Mutating a nanobody against a STAS domain-containing protein

The site on this STAS domain-containing protein, from an unclassified Neptuniibacter, poses a mixed chemical problem. Its largely helical surface sets aliphatic side chains beside both acidic and basic groups, so a binder must cover nonpolar surface while accommodating charges of either sign. A structure prediction model supplied all the structures and binding effects described here, and none was measured.

Target sequence, possibly one domain of the protein: MIQTHLNQDNQELTISIGERFDYSIHKAFRDAYRDIKTPRTNIAINLSSTKFIDSSALGMLLIAKEHVENINGKVTLVRPSETALRILKLANFDQLFKVV

Starting nanobody (VHH) sequence: EVQLVESGGGLVQPGGSLRLSCAASGFTFSNYYTAWFRQAPGKEREGVSGIFSRNGRTYYADSVKGRFTISSDNAKNTVYLQMNSLRPEDTAVYYCARFNLDGDDDDPEFGKMYWGKGTLVTVSS

Computed backbone of the complex, before any changes:
């Protein structure tokens, strides 16, 4: 399941991912950000509850990065688990995204 | 049907240069991310560099920034990795991989990752 929160004080949209980050949430994930066009809007993807992530999720992250960079924002991956971080490092995503 | 074929590996002295090629064939997708990975003996595979097909934006691991350059030639369907100032710790099998980013939200091929068989780079002191 996905939850969103827009903080207008710092122009940051937080997208909180549930236990599974895979193709099953593809539409919901894209819908969370696709209408954000305000320049310099940043997106934080909160992975603190995520236990499973696969290659389709990595593709979803890449598309989100392309969208946000087109509006001069940045994508941050927040609090990935040890397992999720290992998968992110496989694809060099810890160098593509800010990870906190 | 779908193939990624790496070439250009070999033996080179420290400080030398090599240019790796990743030739793609059989792909029908126009939006993708192509990345180079490497795996040294006894180590985990690690990402090196990547390039988006749509906008040409590039990314590099900290360990190779300033020394390696990724580029693409879309007419030849080939991605290159120019490796300069090579060091012994760059010795590894280098793989190219491609993430399919093309298709609509319901396309089960979205996000699939394809791998080449690798090309060996040896930097001997």

Residues were numbered sequentially along each chain, not by an antibody scheme. All mutations were in the binder, and target residues are labelled as such. Each design was made from, and compared with, the best one so far, called the current lead. The starting nanobody was the first lead.

Design 1. N55V/R57S changed two CDR2 residues: N55 had only grazed target E66, while R57 had packed against target E69 and formed a salt bridge with it. Predicted binding was weaker, and the pair was dropped. The model could not place the variant confidently. Removing polar groups beside an acidic patch may have contributed, but the two mutations could not be separated.

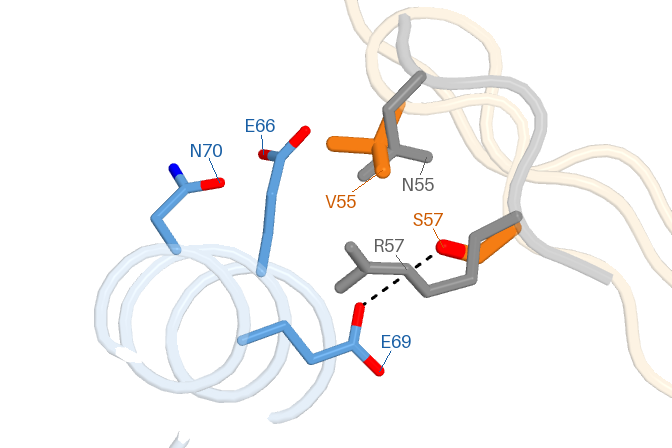
N55V/R57S near target E66, E69 and N70, with old side chains in gray, new ones in orange and target residues in blue. In every panel, a dashed line is a polar contact in that particular model; some don't hold up in repeat predictions, and the text doesn't count them.

Design 2. Y33I/D106F replaced Y33 in CDR1, which lay against target L62 and L96, and D106 in CDR3, whose backbone hydrogen-bonded to target Y23. The pair was predicted to be severely damaging and was discarded. No reliable pose emerged. Isoleucine may have covered the leucines less well than a ring, or phenylalanine may have disturbed the acidic CDR3 loop.

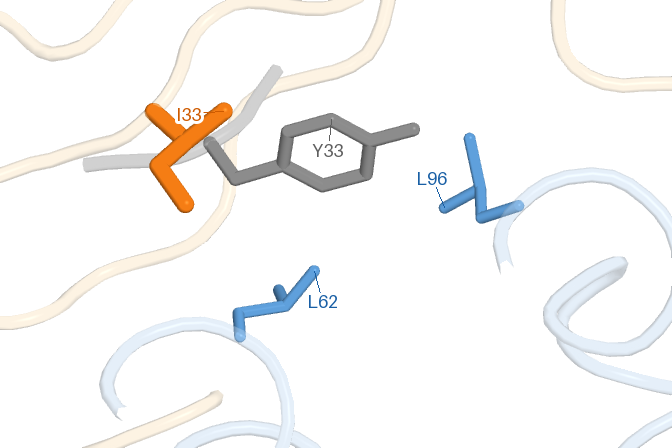
Y33I beside target L62 and L96.

Design 3. D105V removed a CDR3 aspartate that formed a salt bridge with target R30, packed against target K27 and hydrogen-bonded through its backbone to target Y23. The mutation weakened predicted binding, so the aspartate stayed. The variant had no dependable pose. Valine cannot pair with arginine, which suggested that this basic patch favored an acidic partner.

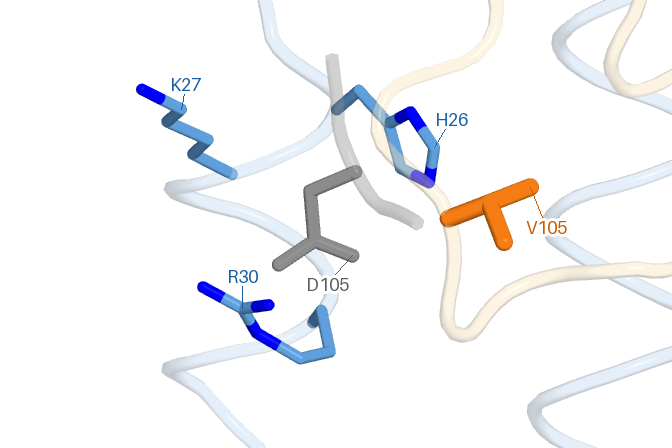
D105V laid onto the lead's pose, with target H26, K27 and R30.

Design 4. F52V/Y59K exchanged two CDR2 aromatics. F52 had rested on target L62, and Y59 had packed against target K65 and L96 while hydrogen-bonding to target E69. Predicted binding was much weaker, and the lead was unchanged. The docking was uncertain. Both mutations removed broad packing surfaces, and the lysine may also have been repelled by target K65.

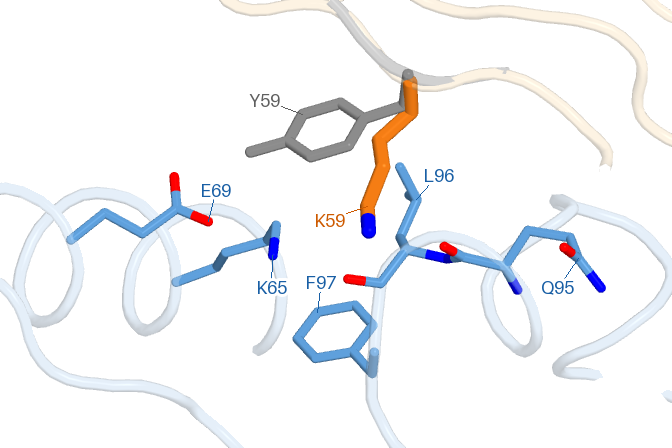
Y59K laid onto the lead's pose, with target K65, E69, Q95, L96 and F97.

Design 5. P108V altered a CDR3 proline that had no consistent contact with the target. It was predicted to be tolerated but offered no clear gain and was not adopted. Valine likewise made no lasting contact. Elsewhere, the backbone of binder G47 gained a hydrogen bond to target N92, and binder F110 lost its packing on target G59. Position 108 appeared to contribute little directly.

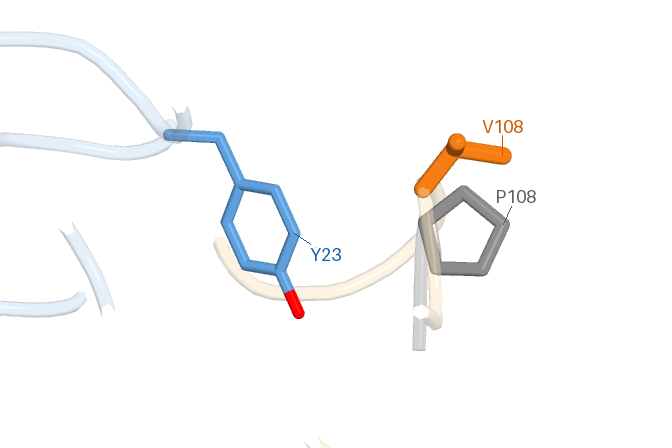
P108V near target Y23.

Design 6. L101E put an acid in place of the CDR3 leucine that covered target G59, L62 and I63. Predicted binding fell sharply, and leucine was retained. No confident complex was obtained. The likely cause was the cost of burying a carboxylate against nonpolar surface, with target E66 nearby as a possible source of repulsion.

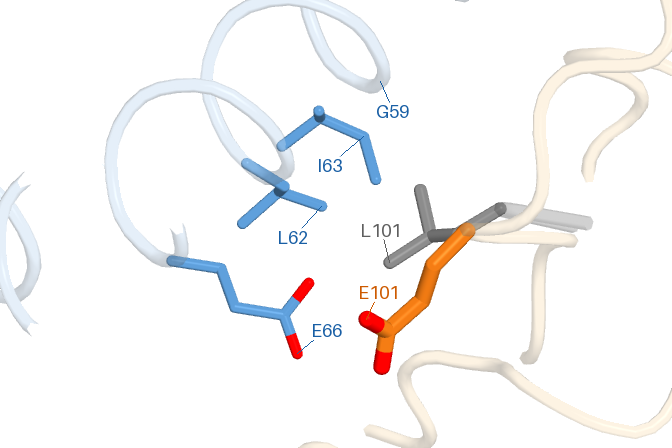
L101E laid onto the lead's pose, with target G59, L62, I63 and E66.

Design 7. Y59M/D105L replaced the tyrosine contacting target K65, E69 and L96 and the aspartate contacting target Y23, K27 and R30. The combination was predicted to be highly damaging and was set aside. Its pose was unresolved. The result agreed with design 3 in disfavoring a nonpolar residue at 105, although losing the tyrosine ring and hydroxyl may also have mattered.

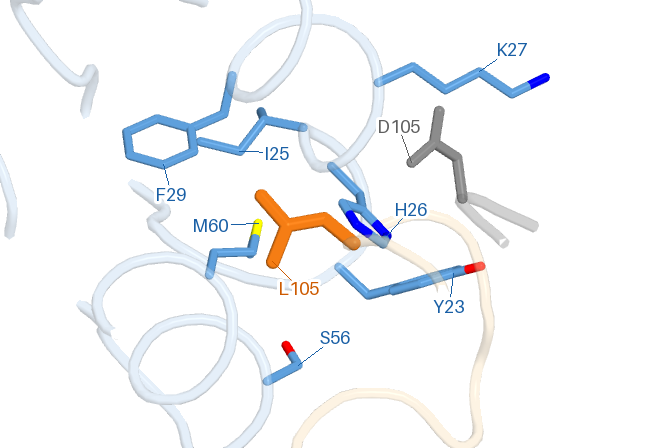
D105L laid onto the lead's pose, with target residues including Y23, H26, K27 and M60.

Design 8. F52L/R54G changed the phenylalanine on target L62 and the CDR2 arginine that packed against target E66 and formed a salt bridge with it. Predicted binding was far weaker, and neither mutation was kept. The model settled on no clear arrangement. Reduced packing, the lost charge pair and the flexibility of glycine were all plausible causes.

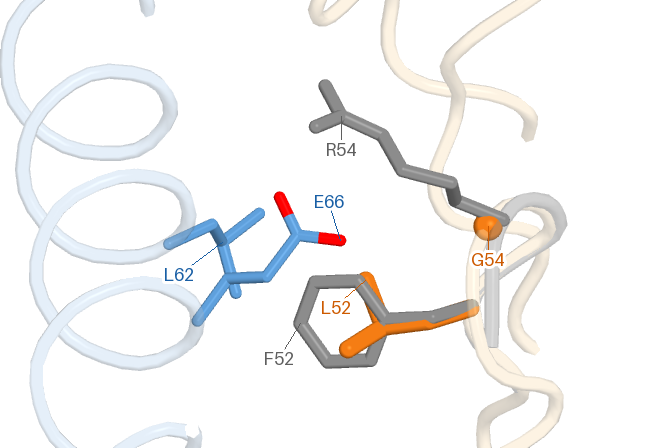
F52L/R54G laid onto the lead's pose, with target L62 and E66.

Design 9. G111L added a side chain at a CDR3 glycine that had only brushed target S55 and S56. Predicted binding was much stronger, and this design became the current lead. L111 packed against target Y23, H26, S56, G59 and M60, apparently filling space that glycine had left empty. Binder N31 gained a hydrogen bond to target E66, binder F52 reached target K65, and binder D105 gained a salt bridge to target K27. These additions came with the loss of the backbone hydrogen bonds from binder D105 and D107 to target Y23, and of binder F110's contact with target G59.

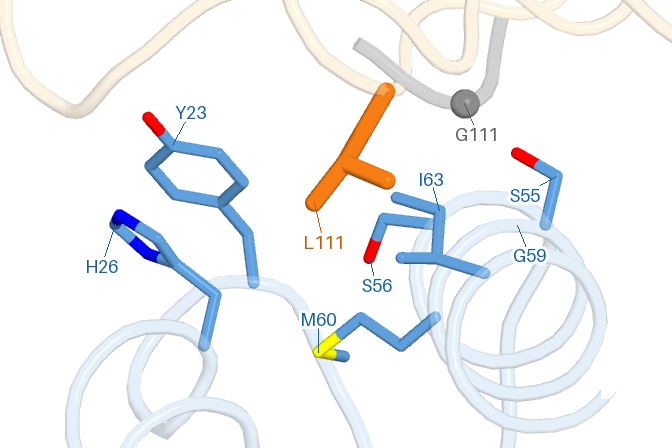
G111L among target Y23, H26, S55, S56, G59, M60 and I63.

Design 10. T34I/L111G mutated a CDR1 threonine with no regular target contact and reverted the leucine lying against target Y23, H26, S56, G59 and M60. The pair was predicted to be very damaging, so the lead kept L111. I34 did not engage the target, G111 only skimmed target S55, S56 and G59, and binder F52 lost target K65. Given design 9, emptying the space at 111 probably explained much of the decline.

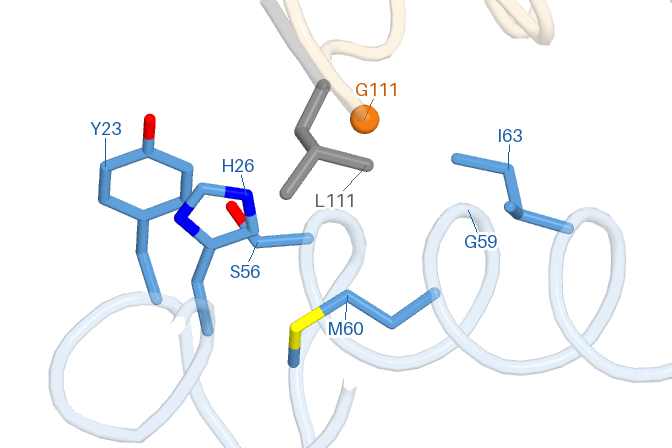
L111G among target Y23, H26, S56, G59, M60 and I63.

Design 11. Y33F/D105E removed the hydroxyl from the tyrosine on target L62 and L96 and lengthened the aspartate. In the current lead, D105 hydrogen-bonded to target H26 and formed salt bridges with target K27 and R30. Predicted binding was considerably weaker, and the design was rejected. F33 still covered both leucines, while E105 packed on target H26 and paired with target R30 but no longer with target K27. Binder R54 gained packing on target E66, and binder F52 lost target K65. These modest shifts did not readily explain so large a drop.

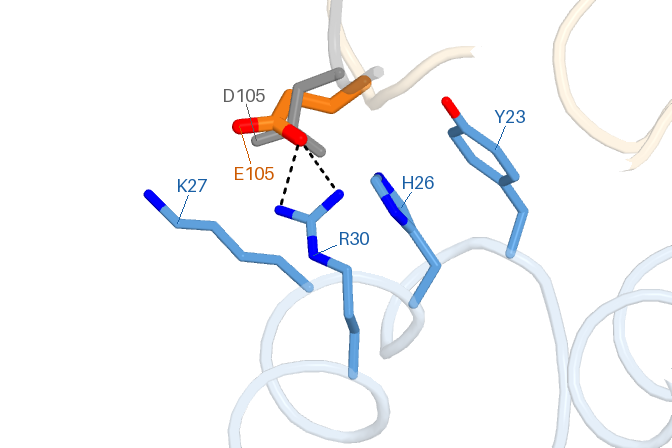
D105E with target Y23, H26, K27 and R30.

Design 12. D105E/F110Y again lengthened the aspartate facing target H26, K27 and R30, and added a hydroxyl to the CDR3 phenylalanine on target H26 and I63. The pair was predicted to be advantageous and entered the current lead. E105 made the same contacts as in design 11. Y110 packed against target Y23 and H26, leaving target I63, and binder L101 lost contact with target G59. Tyrosine may have suited these polar aromatic neighbors, though neither mutation was tested alone. The contrast with design 11 suggested that Y33F had been costly there, or that E105 depended on Y110.

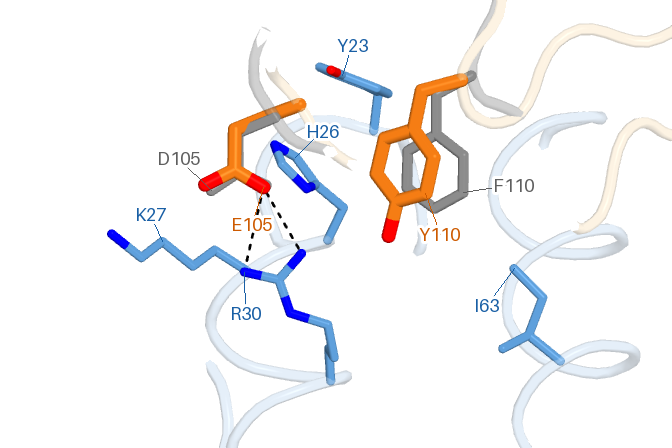
D105E/F110Y with target Y23, H26, K27, R30 and I63.

Design 13. F52E introduced an acid where the ring now spanned target L62, K65, E66 and L96. Predicted binding was weaker, and phenylalanine remained. E52 formed a salt bridge with target K65 but sat near the like charge of target E69. Binder R54 gained a salt bridge to target E66, while binder R57 approached the like charge of target K65. Binder Y59 shifted its packing from target K65 to Q95, and binder Y110 lost target Y23. The new charge pairs apparently could not offset the repulsion and lost packing.

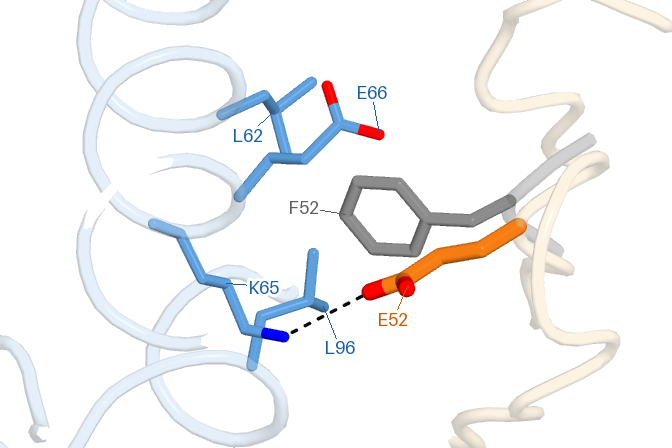
F52E with target L62, K65, E66 and L96.

Design 14. Y33K/L111I replaced the tyrosine on target L62 and L96 and the leucine against target Y23, H26, S56, G59 and M60. The model predicted a large loss of binding, and the lead stood. The variant could not be positioned with confidence. A charge against leucines was a likely liability, but the differently branched isoleucine may also have fitted poorly.

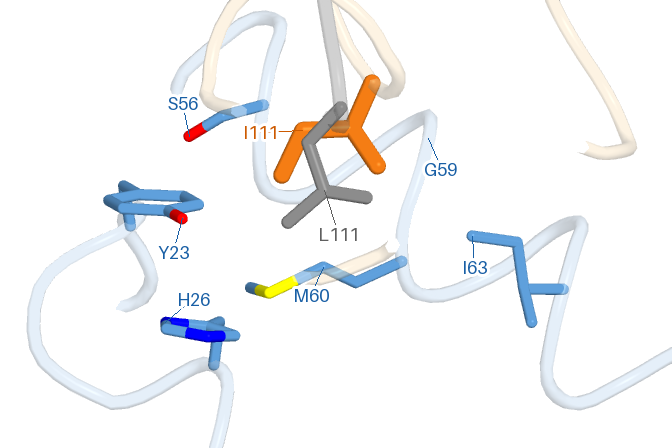
L111I among target Y23, H26, S56, G59, M60 and I63.

Design 15. M113I changed a CDR3 methionine that packed against target S55. Predicted binding was essentially unchanged, and the mutation was not taken up here. I113 kept that contact, while binder F99, Y110 and L111 lost packing on target L58, Y23 and S56, respectively. Either nonpolar side chain seemed adequate at 113.

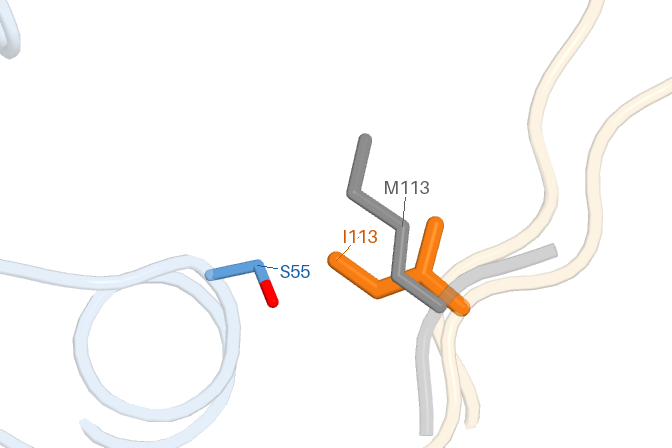
M113I beside target S55.

Design 16. R57H replaced the arginine that formed a salt bridge with target E69. The mutation was predicted to be tolerated, without benefit, and the lead kept arginine. H57 made only marginal contact with target E69. That salt bridge thus appeared dispensable in this background, which cautioned against blaming design 1 on its loss alone.

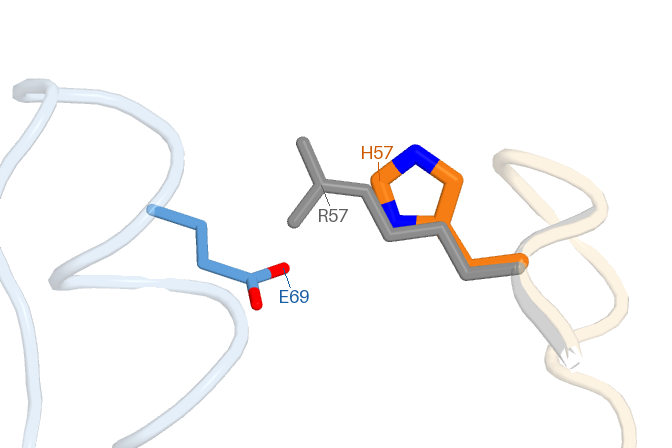
R57H near target E69.

Design 17. N100P/M113I placed proline at a CDR3 asparagine with no stable target contact and again changed the methionine on target S55. Predicted binding was stronger, and both mutations joined the current lead. P100 only grazed target I63, and I113 stayed on target S55. Binder E105 moved its packing from target H26 to R30 and gained a salt bridge to target R34. Binder D106 paired with target K27, while binder F99 lost target L58. Because M113I alone had been neutral, the gain probably required the proline, which may have held the loop in a shape that presented its acids to the basic patch.

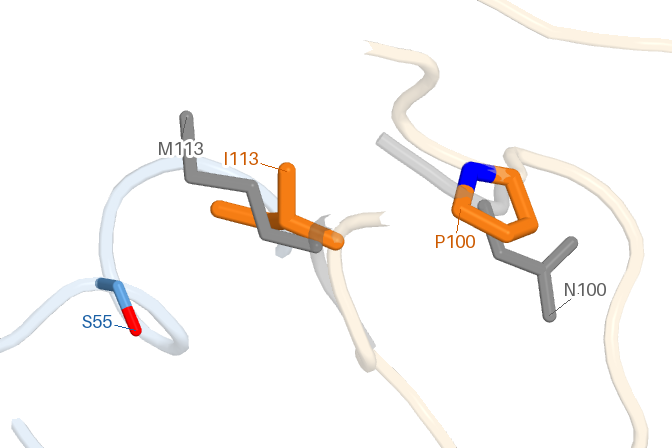
N100P/M113I, with target S55.

Design 18. R54S/Y59K removed the arginine paired with target E66 and the tyrosine that hydrogen-bonded to target K65 and packed on target K65 and L96. Predicted binding was much weaker, and the pair was not retained. S54 scarcely reached target E66. K59 still packed on target L96 and hydrogen-bonded to the backbone of target Q95, but left target K65. Binder D62 lost its hydrogen bond to target Q95, and binder E105 its packing on target R30. Losing either the salt bridge or the ring could have been responsible.

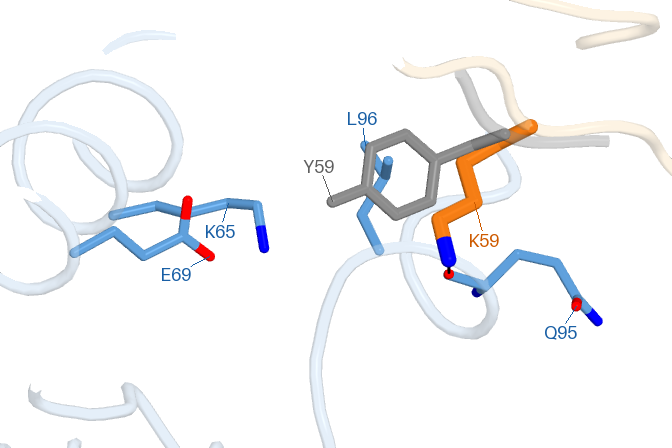
Y59K with target K65, E69, Q95 and L96.

Design 17 was the best overall, carrying N100P/D105E/F110Y/G111L/M113I, all in CDR3. Its modelled interface was confident, and its predicted binding was much stronger than that of the starting nanobody.

Final sequence: EVQLVESGGGLVQPGGSLRLSCAASGFTFSNYYTAWFRQAPGKEREGVSGIFSRNGRTYYADSVKGRFTISSDNAKNTVYLQMNSLRPEDTAVYYCARFPLDGDEDDPEYLKIYWGKGTLVTVSS

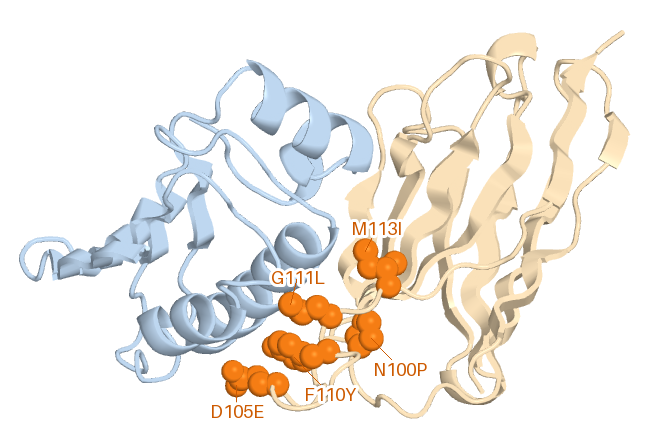
The final complex, with the target in pale blue, the binder in pale orange and side chains that differ from the start as orange spheres.

The predictions favored a well-covered nonpolar center with matched charges at its edges. The clearest gain came from leucine at binder position 111, against target Y23, H26, S56, G59 and M60. Binder L101 and F52 covered the surface around target L62, joined by Y33 and F99, while Y59 lay on target K65 and L96. At the edges, the favored design presented acids at 105 and 106 to target K27, R30 and R34, and arginine at 54 to target E66. It also had tyrosine at 110 beside target Y23 and H26, and proline at 100, probably to shape the loop. Framework residues extended the contact to target R86, L90, A91 and Q95 but were not varied, and binder positions 57, 108 and 113 each accepted a substitution.

The predictions argued against acids at 52 or 101, nonpolar residues at 105 and glycine at 111. Every design that replaced Y33, R54 or Y59 also had much weaker predicted binding, so keeping them was favored, although each was changed only alongside another mutation.